Interviewer: The starting design is a nanobody against alanine-phosphoribitol ligase from Bacillaceae.

The target, possibly one domain of that protein, reads: MNKEEFIEVAKEIVESDKLELESSFKELGMDSTHVIELLIEYEVEYNIDILDDNLNLDDIKTLGDAYDYISKLVSTK

The nanobody reads: QVQLVESGGGLVQAGGSLRLSCAASGFTFPIVVMAWYRQAPGKEREWVAAIFIRRDIIKYADSVKGRFTISRDNAKNTVYLQMNSLKPEDTAVYYCYVAADQVYWGQGTQVTVSA

Folding the sequences together gives this model.
């Protein structure tokens, strides 16, 4: 899964031009609805079930956490 | 309390049209995605069309592009799926999908397309 594309989507949702994988959602001003929107972008892109699993959003605190989780789901399909 | 009310399903001949509706109410968080999914018997659930509200982006699965149109009524928090040129392979239960602080699913409405 392309890291640069992932960051560009996240920038679009947050409306920021300064994001890194280490960036925390809290420090970026992202609430649960921003995180949900980001995850659904990839749920539809890859036709995978991200949000119906035992996903705990509290375990996803950075963009890197989200990237790693999604990449794992995509690679195991 | 969150409620999703789906309508518009039914039986139609191939080449026909149907319009699905889903009215969303009771949300305390902003709705960020409204979408339709479908599941045919013995198959995995698949997405059909989605609106990403904040960015005003609409996406379609390749299998429905040019035949299906997703739209939204801002005043009513209602999402629609206009399904034209229906084919037997479009036969499925269609689910309303609304995302805010979590994902909410409708109960599903049956669409059956006869040859």
């Amino acid at each position: 899964m392309n890291k640069e594309e992932f960051i560009e989507v996240a920038k679009e949702i947050v409306e920021s031009d300064k994001l890194e994988l280490e960036s925390s959602f809290k420090e970026l001003g992202m609430d649960s609805t921003h995180v949900i929107e980001l995850l659904i972008e990839y749920e539809v892109e890859y036709n995978i079930d991200i949000l119906d699993d035992n996903l705990n959003l509290d375990d996803i605190k950075t963009l890197g956490d989200a990237y790693d989780y999604i990449s794992k789901l995509v690679s195991t399909k | 309390q969150v409620q999703l009310v789906e309508s518009g399903g039914g039986l139609v001949q191939a080449g026909g049209s149907l319009r699905l509706s889903c009215a969303a109410s009771g949300f305390t968080f902003p709705i960020v995605v409204m979408a339709w999914y479908r599941q045919a018997p013995g198959k995995e659930r698949e997405w059909v069309a989605a609106i990403f509200i904040r960015r005003d982006i609409i996406k379609y699965a390749d299998s429905v592009k040019g035949r299906f149109t997703i739209s939204r009524d801002n005043a009513k928090n209602t999402v629609y799926l206009q399904m034209n040129s229906l084919k037997p392979e479009d036969t499925a239960v269609y689910y309303c999908y609304v995302a805010a602080d979590q994902v909410y699913w409708g109960q599903g409405t049956q669409v059956t397309v006869s040859a």

How does it sit?

Designer: Every structure and binding effect here is a model's prediction, with no assay behind it. Numbering is sequential along each chain, not by an antibody scheme. The nanobody covers an acidic, largely helical face. CDR1 rests on target Thr33, Glu37 and Ile40, CDR2 pairs positive charges with glutamates, and the binder's Trp47, Phe52 and Tyr97 cover target Ile40 and Val44.

Interviewer: In CDR2, Arg55 touches target Ile13 and forms salt bridges with Glu12, Glu37 and Glu41. What does Arg55→Ser do?

Designer: Computed binding goes up, and this mutant becomes the current lead. Serine keeps only the Ile13 contact, but the backbone of binder Ile53 gains a hydrogen bond to target Glu37. A shorter side chain may let the loop settle better.

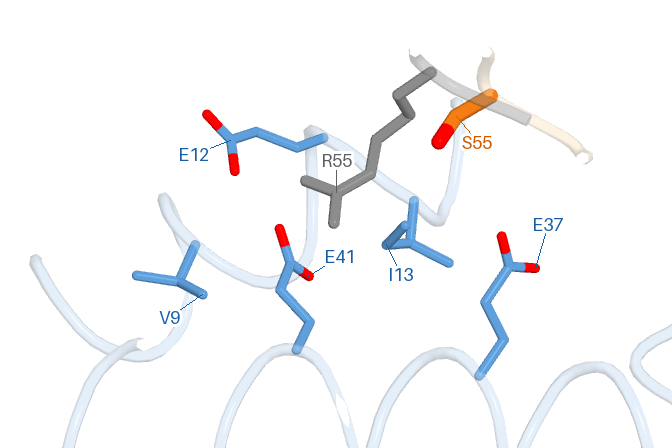
Arg55→Ser near target Glu12, Ile13, Glu37 and Glu41, with the old side chain gray, the new one orange and target residues blue. Here and below, any dashes link polar atoms that lie close in one sampled model; the text goes by what most predictions agree on, which may be fewer bonds.

Interviewer: Ala100 in CDR3 grazes target Thr33 and Ile36. What about Ala100→Glu?

Designer: Predicted binding is essentially unchanged, so alanine stays. Glutamate hardly reaches those residues either, suggesting a peripheral position.

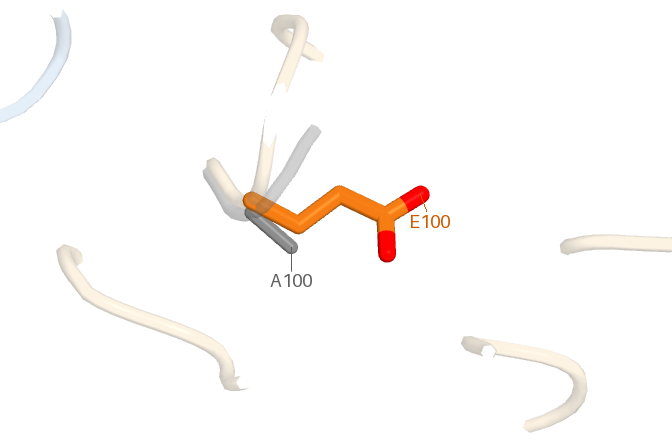
Ala100→Glu, with no target residue near enough to be drawn.

Interviewer: And Val32→Thr, where the CDR1 valine lies against target Thr33 and Glu37?

Designer: It is predicted to improve binding and is carried forward. Threonine keeps both contacts, while binder Ser55 trades target Ile13 for a hydrogen bond to the Glu12 backbone. A hydroxyl on a valine-like shape plausibly suits these polar neighbors.

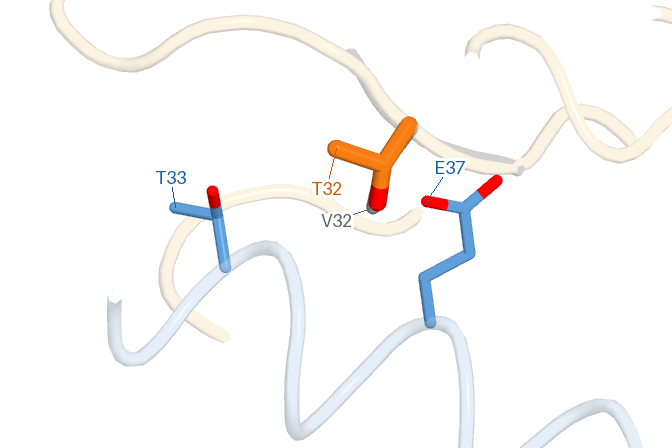
Val32→Thr beside target Thr33 and Glu37.

Interviewer: Thr32→Ser/Tyr97→Trp changes that threonine along with a CDR3 tyrosine that touches target Ile40 and hydrogen-bonds to Glu43. What happens?

Designer: Computed binding goes down sharply, and the nanobody cannot be placed reliably. Losing threonine's methyl, losing tyrosine's hydroxyl or adding a larger ring could each matter; this mutant cannot separate them.

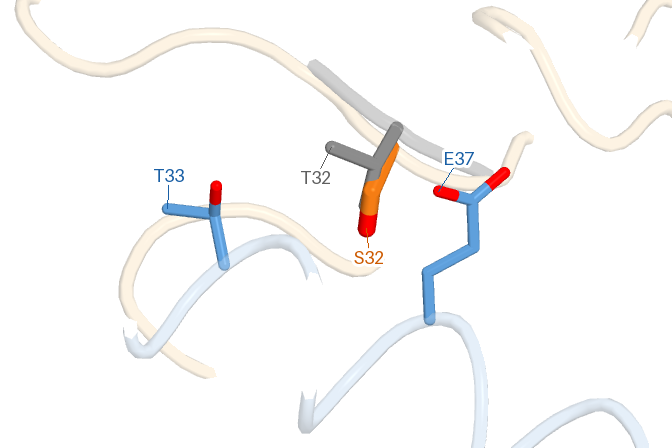
Thr32→Ser laid onto the earlier pose, beside target Thr33 and Glu37.

Interviewer: Ile57 in CDR2 leans on target Glu12. How does Ile57→Leu fare?

Designer: Predicted binding is about the same, and the current lead keeps isoleucine. Leucine reaches target Ile13 as well as Glu12, without evident benefit.

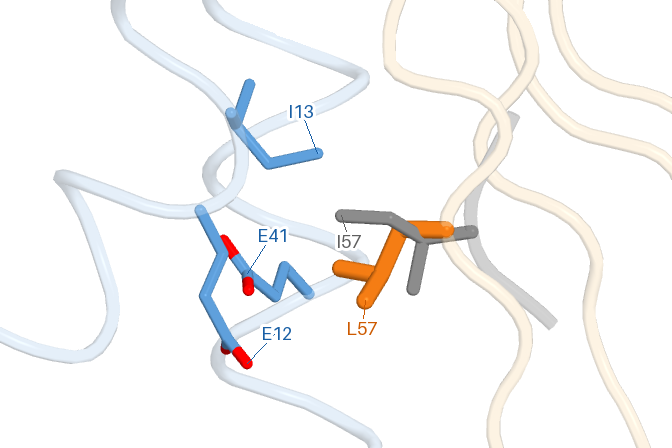
Ile57→Leu with target Glu12, Ile13 and Glu41.

Interviewer: Val103 in CDR3 now only brushes target Ile40 and Leu51. What comes of Val103→Leu?

Designer: The mutant is predicted to bind more weakly and is set aside. Leucine packs against both residues, and binder Arg45 gains a salt bridge to target Asp49, though binder Ser55 loses its hydrogen bond. The contacts don't readily explain the decline.

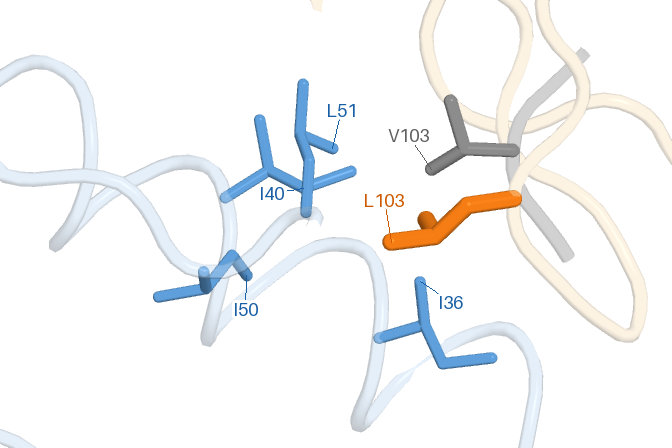
Val103→Leu among target Ile36, Ile40, Ile50 and Leu51.

Interviewer: Arg54 in CDR2 forms salt bridges with target Asp31 and Glu37, hydrogen-bonds to Thr33 and lies against His34. What about Arg54→Gln?

Designer: Predicted binding is greatly reduced. Glutamine still holds Thr33 and Glu37, but the salt bridges and His34 contact disappear. This acidic spot probably needs the positive charge.

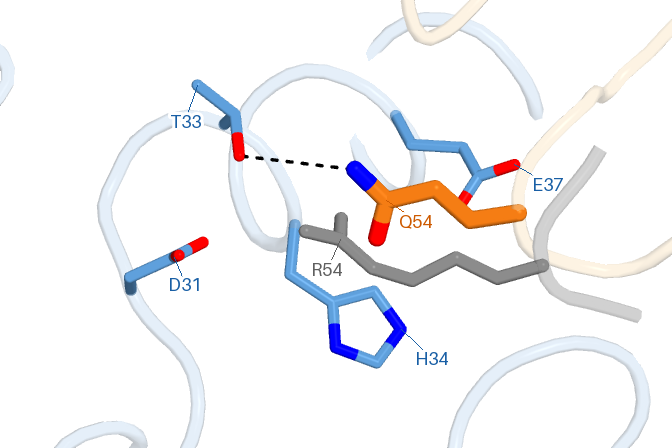
Arg54→Gln with target Asp31, Thr33, His34 and Glu37.

Interviewer: Suppose the threonine against target Thr33 and Glu37 changes instead, with Thr32→Arg?

Designer: Computed binding goes down steeply, and no dependable pose emerges. Despite the acids nearby, arginine may simply be too large here.

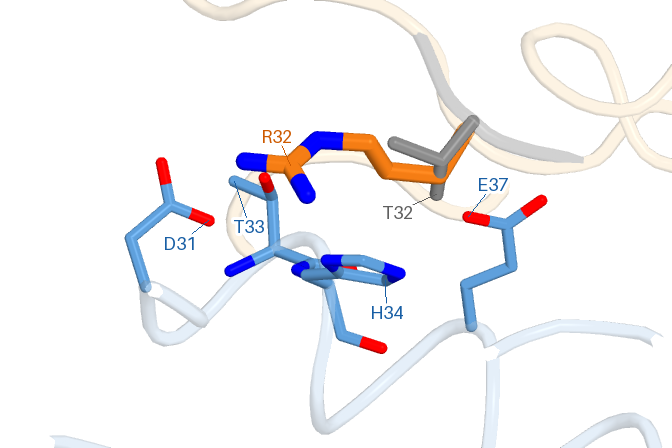
Thr32→Arg laid onto the earlier pose, near target Asp31, Thr33, His34 and Glu37.

Interviewer: Arg54→Ser/Ile57→Val alters the arginine bridging target Asp31 and Glu37, and the isoleucine on Glu12. The result?

Designer: The pair is predicted to impair binding severely. Serine hydrogen-bonds to Glu37 but cannot form salt bridges, and valine scarcely reaches Glu12. The lost charge is a likely cause, given the glutamine mutant, though neither replacement is isolated.

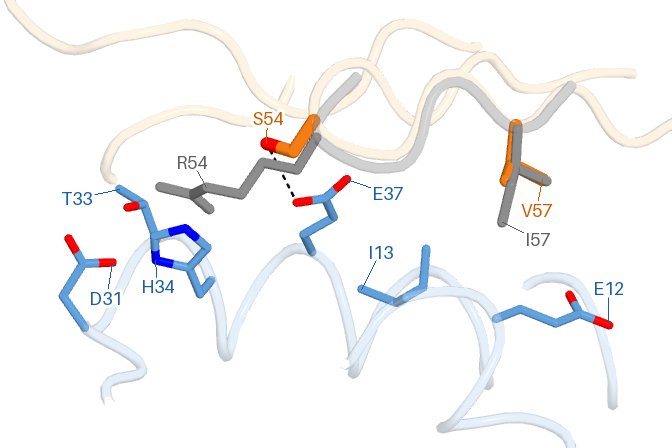
Arg54→Ser/Ile57→Val with target Glu12, Asp31, Thr33, His34 and Glu37.

Interviewer: Ala99 in CDR3 makes glancing contact with target Ile36 and Ile40. What does Ala99→Ser do?

Designer: Predicted binding is much reduced, with no trustworthy placement. A hydroxyl may be costly beside those hydrophobic residues, but such light contacts leave the reason uncertain.

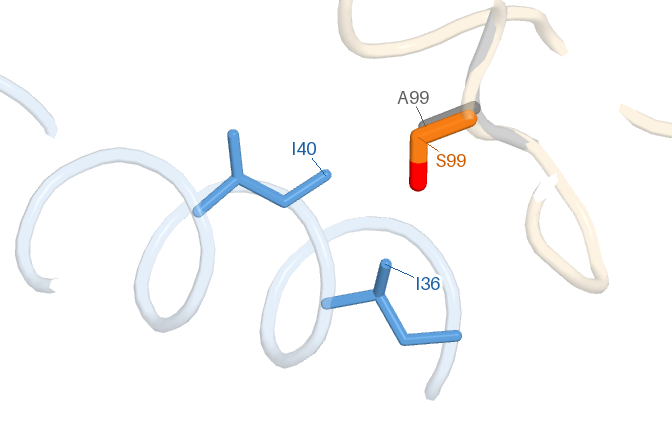
Ala99→Ser laid onto the earlier pose, beside target Ile36 and Ile40.

Interviewer: Binder Ser55 hydrogen-bonds to the backbone of target Glu12, which binder Ile57 also touches. How about Ser55→Val/Ile57→Leu?

Designer: This mutant is predicted to bind more tightly and becomes the current lead. Valine gives up the hydrogen bond and rests on target Ile13, while leucine stays on Glu12. Since Ile57→Leu alone made little difference, valine's hydrophobic contact is the likelier source of the gain.

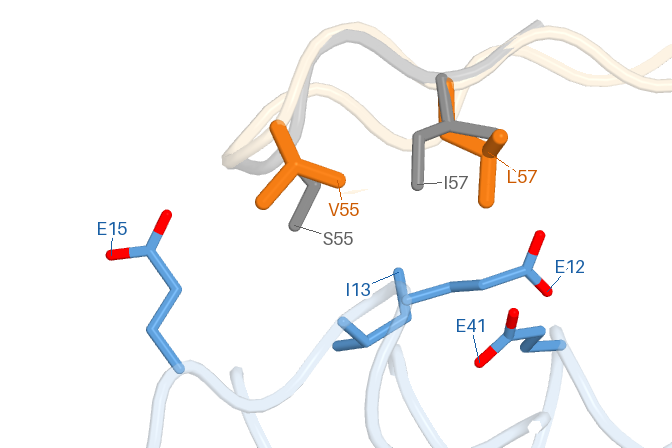
Ser55→Val/Ile57→Leu with target Glu12, Ile13, Glu15 and Glu41.

Interviewer: Ile53 in CDR2 bonds to target Glu37 through its backbone. What follows from Ile53→Asp?

Designer: Computed binding goes far down, leaving the pose unresolved. Aspartate might repel Glu37, or the loop might depend on isoleucine for its shape.

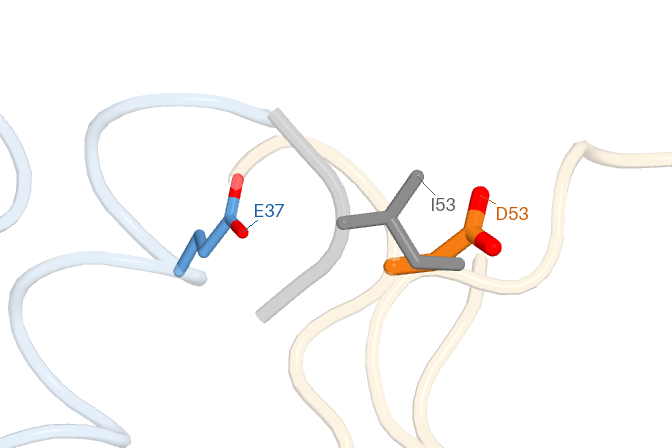
Ile53→Asp beside target Glu37.

Interviewer: And Val55→Gly, at the valine resting on target Ile13?

Designer: It is predicted to bind far more weakly, with no convincing arrangement on the target. Glycine has no side chain to offer Ile13 and may also loosen the loop.

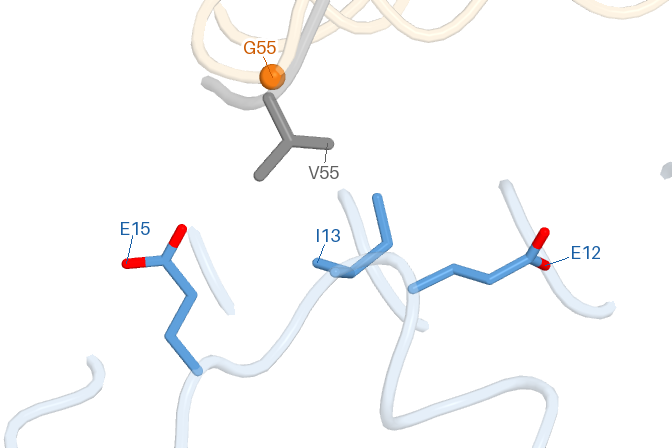
Val55→Gly laid onto the earlier pose, near target Glu12, Ile13 and Glu15.

Interviewer: Binder Leu57 lies on target Glu12. What does Leu57→Ser give?

Designer: Predicted binding is reduced, so leucine stays. Serine makes no lasting contact with the target, probably because it is too short.

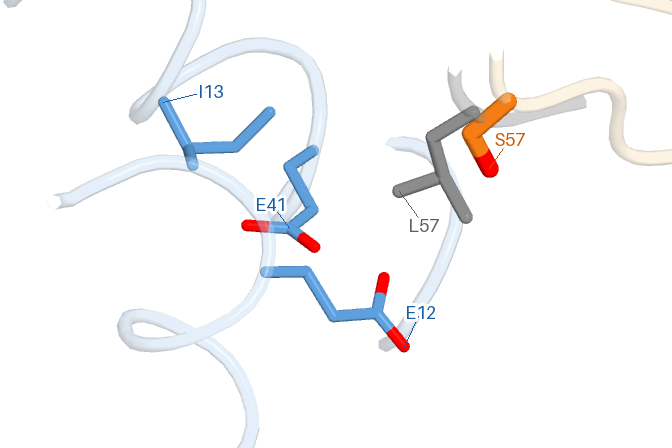
Leu57→Ser with target Glu12, Ile13 and Glu41.

Interviewer: What about Thr32→Tyr, at the CDR1 contact with target Thr33 and Glu37?

Designer: That replacement is predicted to impair binding heavily, and the complex has no reliable pose. As with arginine, bulk is the likely problem.

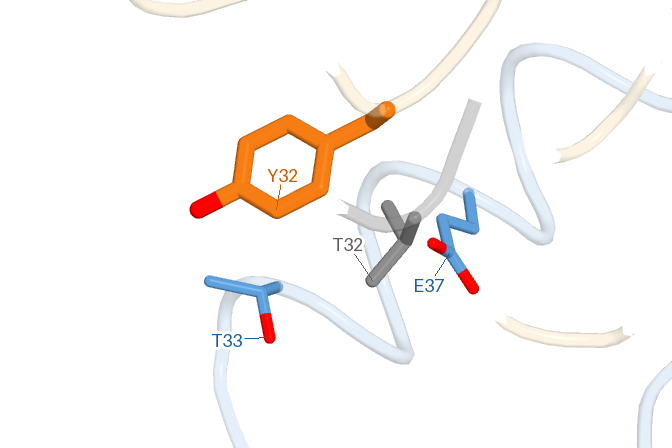
Thr32→Tyr beside target Thr33 and Glu37.

Interviewer: How does Ile53→Lys fare, where the binder's backbone bonds to target Glu37?

Designer: Computed binding goes down sharply, again without a credible placement. With both charges faring badly, repulsion alone is a poor explanation. The hydrophobic isoleucine more likely supports the loop.

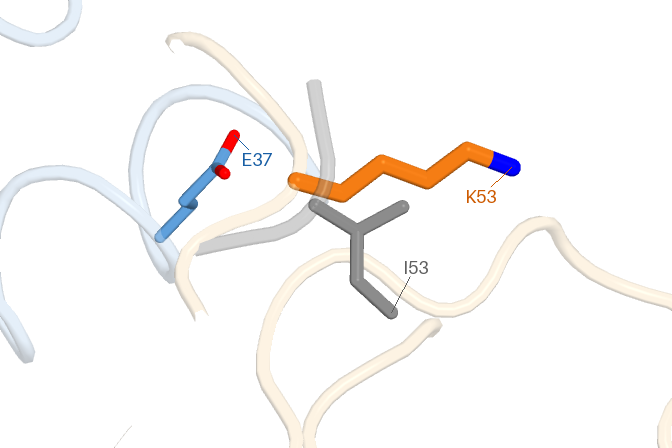
Ile53→Lys laid onto the earlier pose, beside target Glu37.

Interviewer: And Thr32→Ala, for the threonine touching target Thr33 and Glu37?

Designer: Predicted binding is greatly reduced. Alanine touches both, but binder Phe29 loses its contact with target Thr33, and binder Arg54 its hydrogen bond there. Threonine's branched shape may keep those neighbors in position.

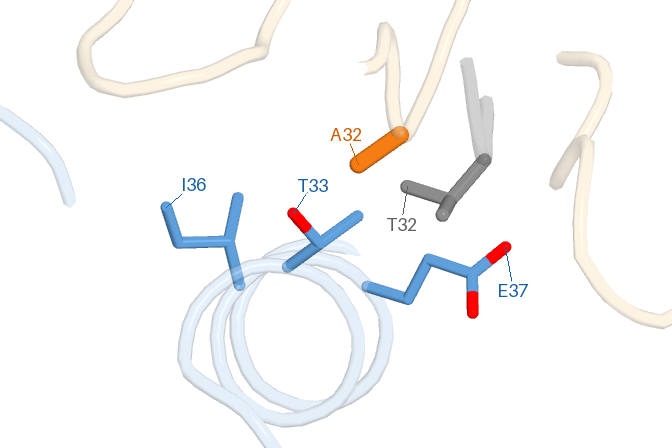
Thr32→Ala with target Thr33, Ile36 and Glu37.

Interviewer: Where does that leave the design?

Designer: The best overall carries Val32→Thr/Arg55→Val/Ile57→Leu. It is predicted to bind far more tightly than the start, with a confidently modelled interface.

Its sequence is: QVQLVESGGGLVQAGGSLRLSCAASGFTFPITVMAWYRQAPGKEREWVAAIFIRVDLIKYADSVKGRFTISRDNAKNTVYLQMNSLKPEDTAVYYCYVAADQVYWGQGTQVTVSA

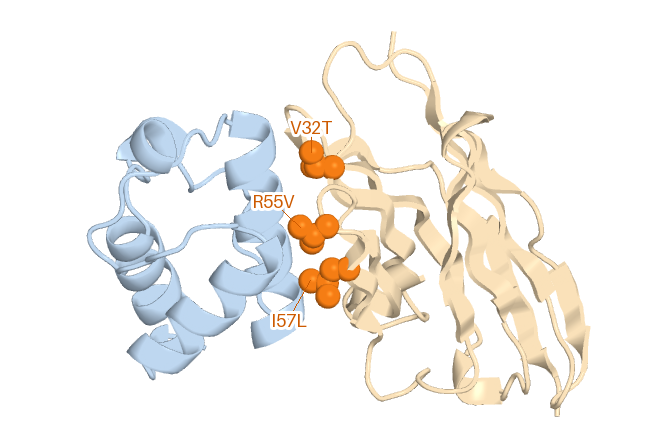
The whole final complex, with the target pale blue, the binder pale orange and the side chains that differ from the start as orange spheres.

Interviewer: What does this target want from a binder?

Designer: The predictions favor a close fit around target Thr33 and Glu37. That means threonine at binder position 32, an uncharged isoleucine at 53, and arginine at 54 to pair with target Asp31 and Glu37. Toward target Ile13 and Glu12, they favor hydrophobic side chains: valine at 55, and leucine or isoleucine at 57.

The binder's Trp47, Phe52 and Tyr97 cover the hydrophobic patch and its Lys59 pairs with target Glu12, Glu41 and Glu45, although no mutant isolates their contributions.

The predictions argue against bulk or alanine at 32, either charge at 53, a neutral residue at 54, glycine at 55, serine at 57 or 99, and leucine at 103. Even on this acidic face, positive charge is predicted to help only where it fits.